# Substitutions in a nanobody designed against a putative Flavobacteriaceae endonuclease

The target is a putative endonuclease from Flavobacteriaceae.

Target sequence: MPYVYILSNPRRTTLYINFTQDIDTCLAAHRAGTESPFTKKYILVHLIYFEPFEKIETAQARARQLKNWHRAWKWNLIMAANPKLRALSTTDAEPSSASQPYTL

Starting nanobody, numbered sequentially along the chain: EVQLAESGGGLVEPGGSLRLSCAASGRISSFNRMGWGRQAPGKQRELVATITSSGLRLYVDSVKGRFTISRDNAKNTVYLQMNSLKPEDTAVYYCNALKILSLSGTYLSWGQGTQVTVSS

Predicted complex (target, then binder):
């Protein structure tokens, strides 16, 4: 599934905006320092915002638009749902239970 | 405009469990992302968990391993299963929904909230 995603550094002073077909693989590559020299250099590895899309072309166009936004508008978008700018991640230790009432 | 209504809050002892429900007036399958936030008295609202239309689930560190977000499209409901509750989990919990309206526009809606109190 395509995503637009926004990473930030530990001090929350810098945003990195991009899109991907596979967000789990992409985020892991950023954390490992193998996806982007820029995010490696500035430690931009904290996921603070994302938007899912059905089509990669729409995700790409959205990412390009967000990159052109004023800095304050980018922060306001993020903080509307995540005002404390908390990092989001999957649960690495959570067992995948087959007994869940709803699974995808 | 979509309406979101939370339920399932209450008073529980530390270590206890609660399951929150969020009912929507519109179809939850039409939203790109749904989730839960919380606000303690005198504090800023904070994100707790999110779930996408594809079922990707993401959490903040303070609740990982204790909280599980899920959805049931047939019942048009999003759930937050909260286990191993701590006093610091005490807050009003809000459901949210995000829809992408256009390349430059999004719609983010919040519910009315349900109180969760973790206290001896």
């Amino acid at each position: 599934m395509p995503y637009v995603y926004i990473l930030s550094n530990p001090r929350r002073t810098t945003l990195y905006i991009n899109f991907t077909q596979d967000i789990d693989t992409c985020l892991a590559a950023h954390r490992a320092g193998t996806e982007s020299p820029f995010t490696k250099k500035y430690i931009l590895v904290h996921l603070i915002y994302f938007e899912p899309f059905e089509k990669i072309e729409t995700a790409q166009a959205r990412a390009r638009q967000l990159k052109n936004w004023h800095r304050a508008w980018k922060w306001n978008l993020i903080m509307a749902a995540n005002p404390k700018l908390r990092a989001l991640s999957t649960t690495d230790a959570e067992p995948s239970s087959a007994s869940q009432p709803y699974t995808l | 405009e979509v309406q979101l209504a939370e339920s399932g809050g209450g008073l529980v002892e530390p270590g206890g469990s609660l399951r929150l429900s969020c009912a929507a007036s519109g179809r939850i399958s039409s939203f790109n992302r749904m989730g839960w936030g919380r606000q303690a008295p005198g504090k800023q609202r904070e994100l707790v968990a999110t779930i996408t239309s594809s079922g990707l689930r993401l959490y903040v560190d303070s609740v990982k391993g204790r909280f599980t977000i899920s959805r049931d499209n047939a019942k048009n409901t999003v759930y937050l299963q909260m286990n191993s509750l701590k006093p610091e989990d005490t807050a009003v919990y809000y459901c949210n929904a995000l829809k992408i309206l256009s390349l430059s526009g999004t719609y983010l809606s919040w519910g009315q909230g349900t109180q969760v109190t973790v206290s001896s």

All structures and outcomes here are computed rather than measured, with each effect judged by comparing predicted interfaces.

## 1. R33Y in CDR1

The first trial makes the substitution R33Y in the starting design, the initial incumbent. Binder Arg33 lies against Phe50, in a strand of the target, and hydrogen-bonds to its backbone.

The variant ranks far worse, and the nanobody can no longer be placed on the target with confidence. A plausible inference is that arginine's flexible chain and terminal donors reach the backbone in a way that a rigid ring cannot.

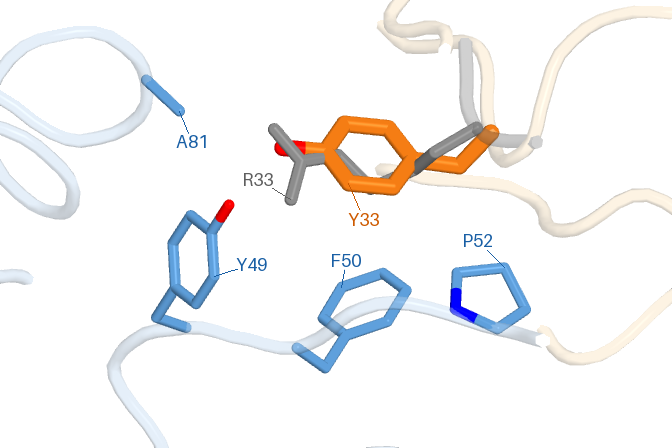
R33Y near target Tyr49, Phe50, Pro52 and Ala81, with the old side chain in gray, the new one in orange and the target's residues in blue. These views use one predicted model apiece and draw its polar contacts as dashes; a bond that most other predictions lack is treated as absent in the text.

## 2. S102K and L108I in CDR3

This trial combines S102K with L108I. Binder Ser102 has no stable partner, while Leu108 rests on the target's helical Ala80 and Ala81.

The pair ranks worse than the incumbent. Lys102 also finds no partner, Ile108 keeps both alanines, and binder Thr106 gains a hydrogen bond to target Arg62. These contacts do not explain the decline, and neither substitution can be singled out.

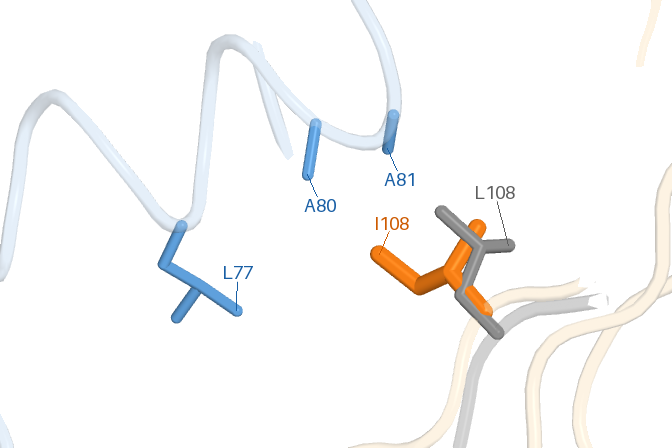
L108I beside target Leu77, Ala80 and Ala81.

## 3. L103F and G105S in CDR3

L103F and G105S are made together. Binder Leu103 sits against the target's helical Ala61 and Arg62, and its backbone hydrogen-bonds to Arg62. Gly105 only grazes that arginine.

The ranking is essentially unchanged, so the incumbent stays. Phe103 merely brushes target Gln65, and Ser105 makes no lasting contact. Why the loss of the leucine's contacts costs so little here is unclear.

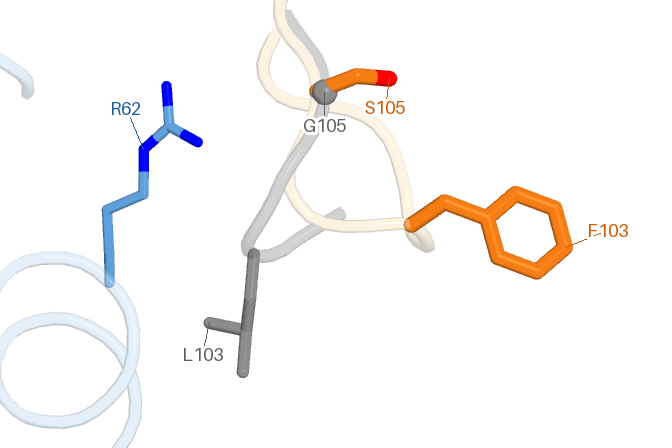
L103F and G105S near target Arg62, with the old binder superimposed on the new pose.

## 4. L56V and R57N in CDR2

The substitutions are L56V and R57N. Binder Leu56 leans on Tyr3 in a target strand, and Arg57 is in marginal contact with target Thr90 and Glu94.

This design ranks far worse. Val56 still meets Tyr3, while Asn57 skims target Ser89, Thr90 and Thr91. The shorter valine may cover the ring less well, or removing a positive charge near Glu94 may be costly, but the trial cannot separate these possibilities.

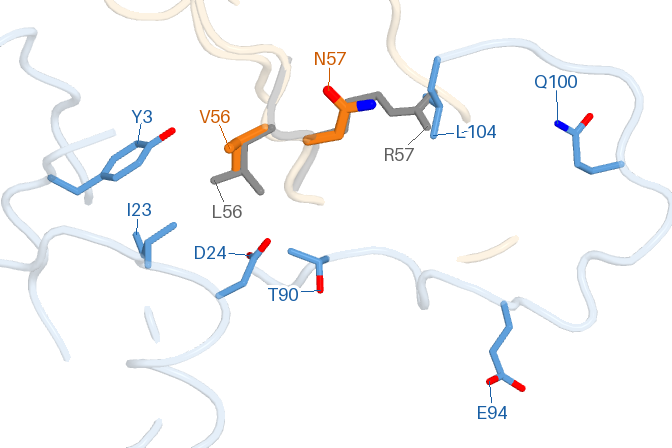
L56V and R57N with target Tyr3, Ile23, Asp24, Thr90, Glu94, Gln100 and Leu104.

## 5. R33F in CDR1 and R57N in CDR2

Here R33F accompanies R57N. In the incumbent, Arg33 engages target Phe50 through packing and a hydrogen bond to its backbone, and Arg57 lies at the fringe of target Thr90 and Glu94.

The result ranks far worse, with no reliable binding arrangement predicted. Phenylalanine has no side-chain donor, so the outcome fits the reading of trial 1. R57N also appears in another poorly ranked pair, however, and may contribute.

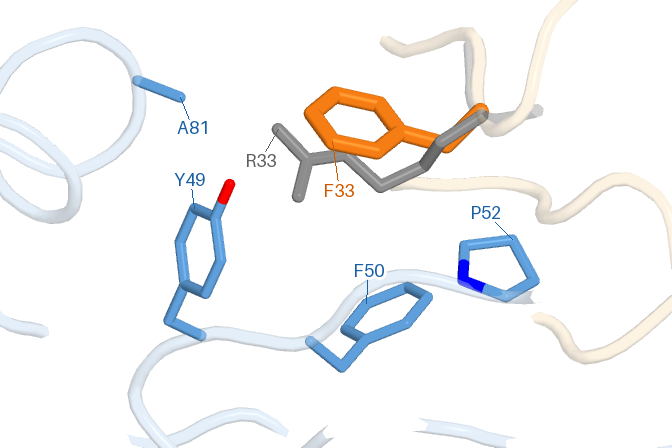
R33F near target Tyr49, Phe50, Pro52 and Ala81, with the variant superimposed on the earlier design's pose.

## 6. L56F in CDR2

L56F places an aromatic ring where binder Leu56 meets target Tyr3.

The substitution ranks far worse and leaves the nanobody's placement uncertain. Although aromatic rings often pair well, this site may lack room for a second one. Together with the valine variant, the result suggests that leucine's size and shape matter more than hydrophobicity alone.

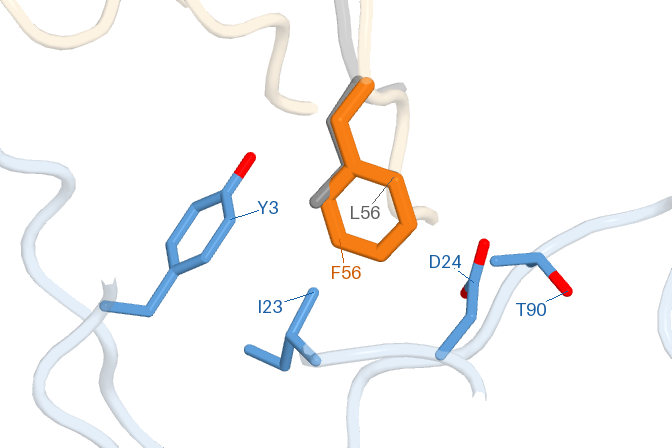
L56F among target Tyr3, Ile23, Asp24 and Thr90.

## 7. L108F in CDR3

L108F enlarges the binder side chain that covers target Ala80 and Ala81.

It ranks better, and the variant becomes the incumbent. Phe108 retains both alanines. Elsewhere, binder Arg33 gains packing against target Pro52 and binder Thr106 hydrogen-bonds to target Arg62, while the bond from binder Thr52 to target Tyr3 disappears.

Alanines leave a shallow, nonpolar patch on a helix, which a broad ring probably covers more fully than leucine does. The Thr106 bond is a less convincing explanation, since it also forms in trial 2.

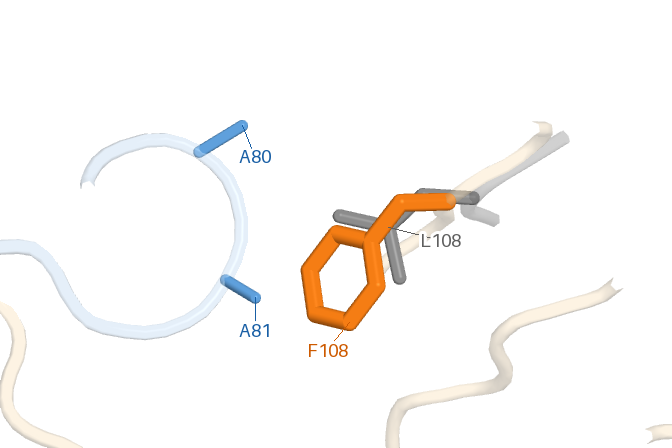
L108F against target Ala80 and Ala81.

## 8. T52M in CDR2

The next substitution is T52M. Binder Thr52 is tucked against the target strand at Phe50 and Pro52.

Methionine ranks far worse, and the prediction yields no dependable complex. The likely reason is steric: a compact threonine lets CDR2 approach the strand closely, whereas a longer side chain could hold the surfaces apart.

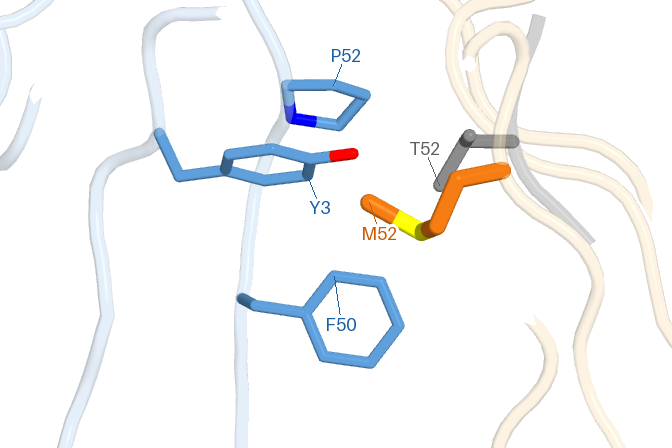
T52M beside target Tyr3, Phe50 and Pro52.

## 9. L103Q in CDR3

L103Q introduces a polar side chain where binder Leu103 contacts target Ala61 and Arg62 and bonds to the latter through its backbone.

The incumbent is retained, as the variant ranks worse. Gln103 makes only glancing contact with target Arg62 and Gln65, and binder Thr106 loses its hydrogen bond to Arg62. Leucine presumably suits the alanine methyl and the aliphatic stem of the arginine better than an amide does, helping to seat the loop on this helix.

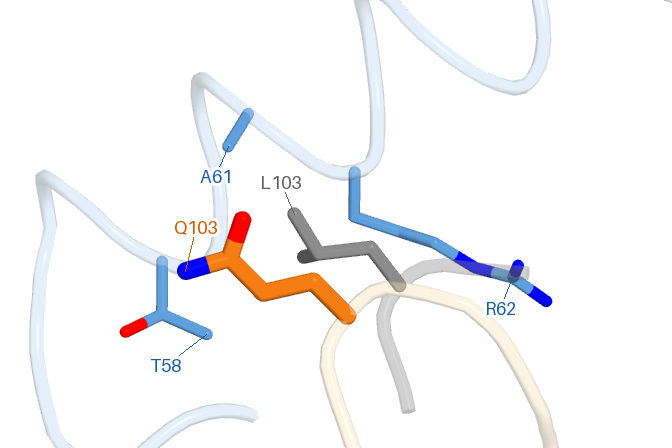
L103Q near target Thr58, Ala61 and Arg62.

## 10. Y59F in CDR2 and L98P in CDR3

This trial pairs Y59F with L98P. Binder Tyr59 forms a main-chain hydrogen bond with Ser89 in a target loop and lies against Thr91. Binder Leu98 contacts target Tyr49.

Together they rank far worse. Phe59 preserves the tyrosine's contacts, but Pro98 has no consistent partner. Binder Asn32 loses its hydrogen bond to the backbone of target Pro52, binder Thr52 leaves that proline, and binder Ile100 leaves target Glu51.

Proline restricts the backbone and lacks an amide hydrogen, so it may distort the base of CDR3. That remains an inference, because neither substitution is tested alone.

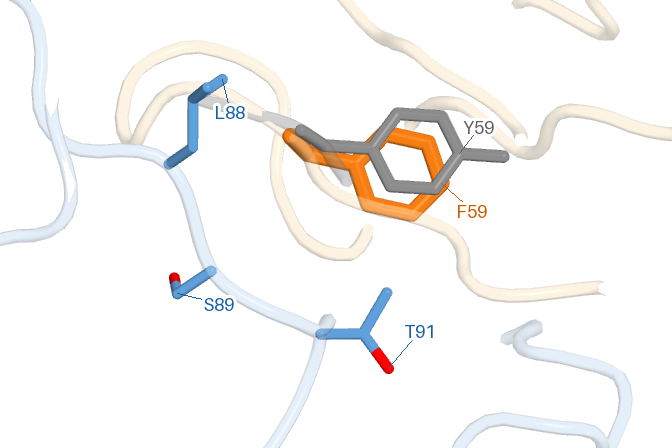
Y59F alongside target Leu88, Ser89 and Thr91.

## 11. L103F in CDR3

L103F is now tried alone, in the incumbent carrying Phe108. Leu103 still has its packing with target Ala61 and Arg62 and its backbone bond to Arg62.

This time the design ranks worse. Phe103 makes no persistent contact, and binder Thr106 loses its bond to target Arg62, although the backbone of binder Ser104 gains one. In both trials with phenylalanine the leucine's packing disappears, suggesting a poor fit to this helix. The neutral outcome of trial 3 could reflect either G105S or the different background.

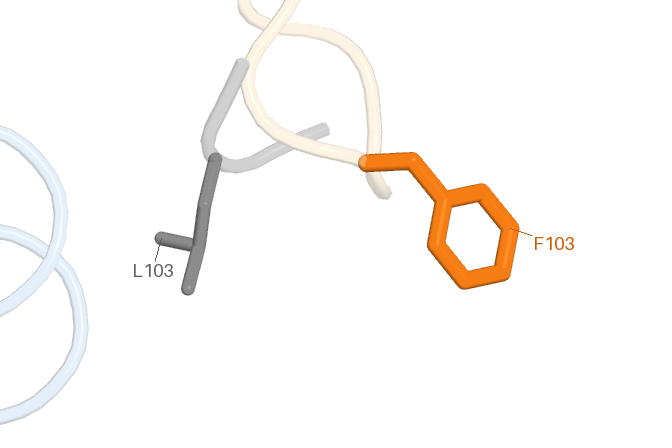
L103F with the old binder superimposed on the new pose and no target residue close enough to be drawn.

## 12. Y59W in CDR2

Y59W puts a larger ring at binder Tyr59, which adjoins target Thr91 and shares a main-chain hydrogen bond with Ser89.

Tryptophan ranks far worse. The main-chain bond survives, but the ring now meets target Asp92 instead of Thr91. Binder Lys64 also comes against Asp92 and loses its hydrogen bond to the backbone of target Thr90. The bulky indole appears to disturb the fit to this loop, though the size of the penalty is not obvious from these shifts.

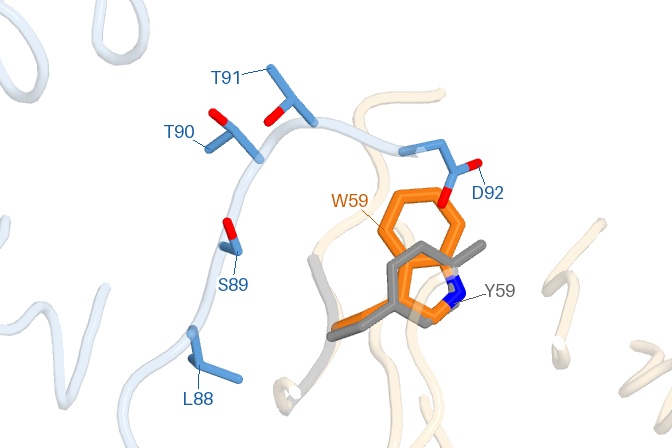
Y59W beside target Leu88, Ser89, Thr90, Thr91 and Asp92.

## 13. S53N in CDR2 and T106V in CDR3

S53N is combined with T106V. Binder Ser53 just reaches target Met1, and Thr106 hydrogen-bonds to target Arg62.

The combination ranks better, and both substitutions are carried forward. Asn53 has no regular contact, while Val106 lightly touches target Tyr49, Glu51 and Arg62. Valine resembles threonine in shape but cannot form its side-chain hydrogen bond, so that bond is evidently dispensable here. The contacts offer no clear reason for the gain or any way to apportion it.

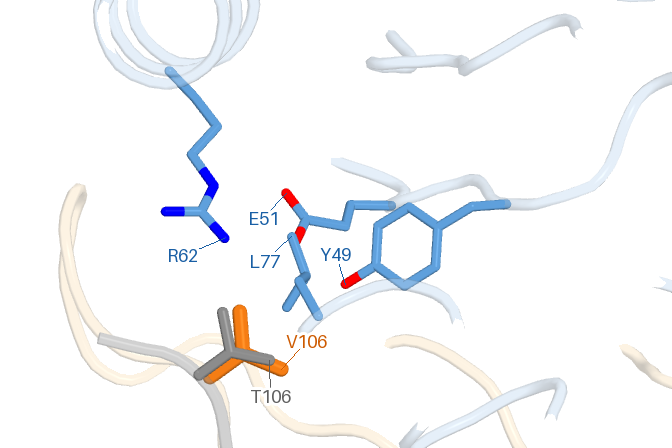
T106V among target Tyr49, Glu51, Arg62 and Leu77.

## 14. N32Y in CDR1 and L58Q in CDR2

The substitutions are N32Y and L58Q. Binder Asn32 contacts target Pro52 and hydrogen-bonds to its backbone. Leu58 bridges the target's Phe50 and its loop residues Leu88, Ser89 and Thr90.

The variant ranks far worse, and no trustworthy docking emerges. Glutamine would bring a polar group into a largely hydrophobic site, while tyrosine could crowd Pro52. Either might be responsible.

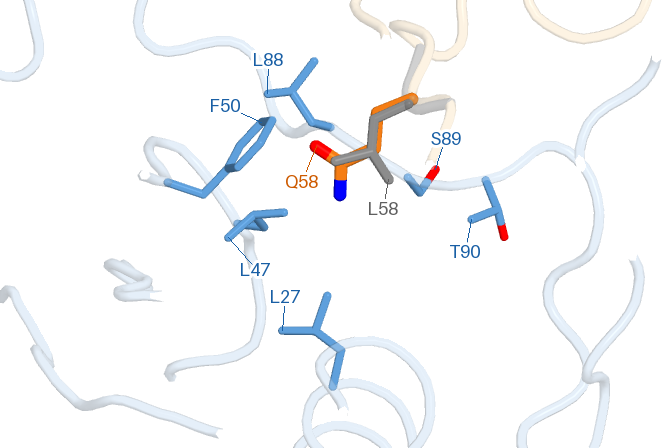
L58Q near target Leu27, Leu47, Phe50, Leu88, Ser89 and Thr90, with the variant superimposed on the earlier design's pose.

## 15. I100T and S102G in CDR3

I100T and S102G each reduce a side chain. Binder Ile100 rests on target Phe53, and Ser102 has no settled contact.

The pair ranks better and enters the incumbent. Thr100 contacts target Glu51, Pro52 and Phe53 and hydrogen-bonds to the Pro52 backbone. Gly102 grazes target Phe53, Thr58 and Arg62. Binder Leu103 gains packing with target Gln65 and moves its backbone bond there from Arg62, while binder Val106 settles against target Glu51.

Threonine keeps a branched shape while adding a hydroxyl suited to an exposed backbone, and glycine may let the loop adjust. The credit belongs to the pair.

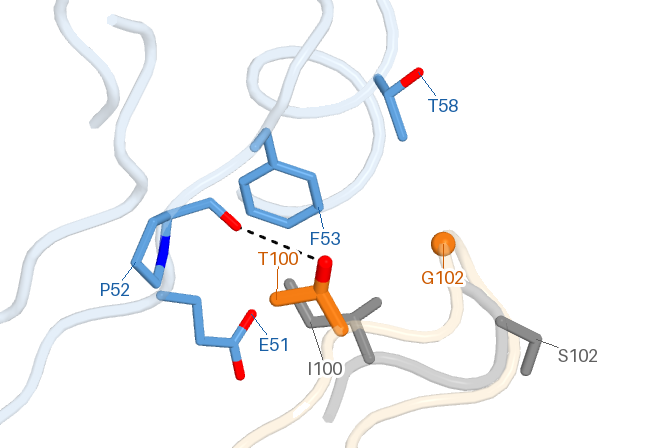
I100T and S102G near target Glu51, Pro52, Phe53 and Thr58.

## 16. S54A in CDR2 and F108M in CDR3

This trial makes S54A and F108M. Binder Ser54 touches target Met1, and Phe108 covers target Ala80 and Ala81.

The variant ranks about level with the incumbent, which is kept. Both new residues preserve those contacts. Binder Arg33 and Thr52 gain packing with target Pro52, and binder Leu47 loses contact with target Ala81. Unless opposing effects cancel, the serine hydroxyl is unnecessary and methionine covers the alanines about as well as phenylalanine.

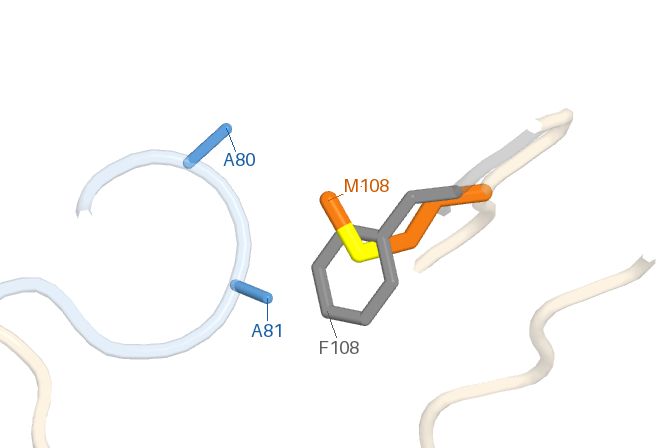
F108M against target Ala80 and Ala81.

## The best design

The best design comes from trial 15 and carries S53N, I100T, S102G, T106V and L108F. It ranks far better than the starting nanobody, and its interface is predicted with confidence.

Final sequence: EVQLAESGGGLVEPGGSLRLSCAASGRISSFNRMGWGRQAPGKQRELVATITNSGLRLYVDSVKGRFTISRDNAKNTVYLQMNSLKPEDTAVYYCNALKTLGLSGVYFSWGQGTQVTVSS

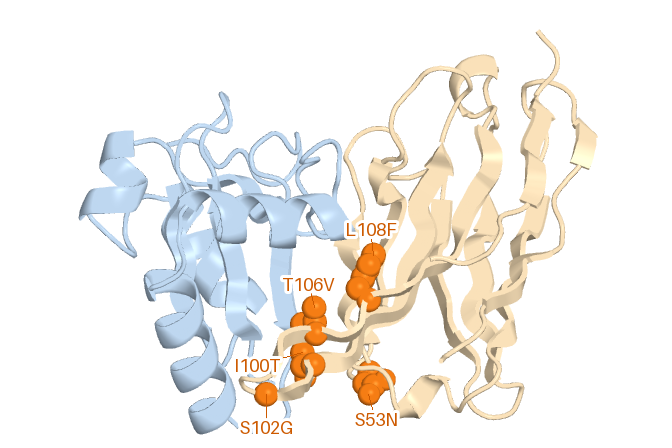
The whole final complex, with the target in pale blue, the binder in pale orange and side chains that differ from the start as orange spheres.

## What the target asks of a binder

The predictions favor a close fit to the target's Tyr3 and its stretch from Phe50 to Phe53. Binder Arg33 and Thr100 supply hydrogen bonds to the backbone there, compact Thr52 sits against the strands, and Leu56 covers Tyr3. Aromatic rings at binder positions 33 and 56 and methionine at 52 are best avoided. Paired substitutions also argue, less directly, for retaining Asn32, Arg57, Leu58 and Leu98.

On the target's helices, the predictions favor hydrophobic side chains matched to each patch. Binder position 103 prefers leucine to glutamine or phenylalanine against target Ala61, Arg62 and Gln65. Position 108 does well with phenylalanine, and possibly methionine, over target Ala80 and Ala81. The best design also has a flexible Gly102 and a nonpolar Val106, though neither is tested alone.

Along the target loop around Ser89, the predictions favor keeping the binder's Tyr59, with its main-chain bond, and avoiding tryptophan there. In the binder framework, Glu46 and Lys64 form modelled salt bridges with target Arg86 and Glu94, respectively, while Asp61 lies near the like-charged Glu94. No trial alters these framework residues, so their contributions to predicted binding remain untested.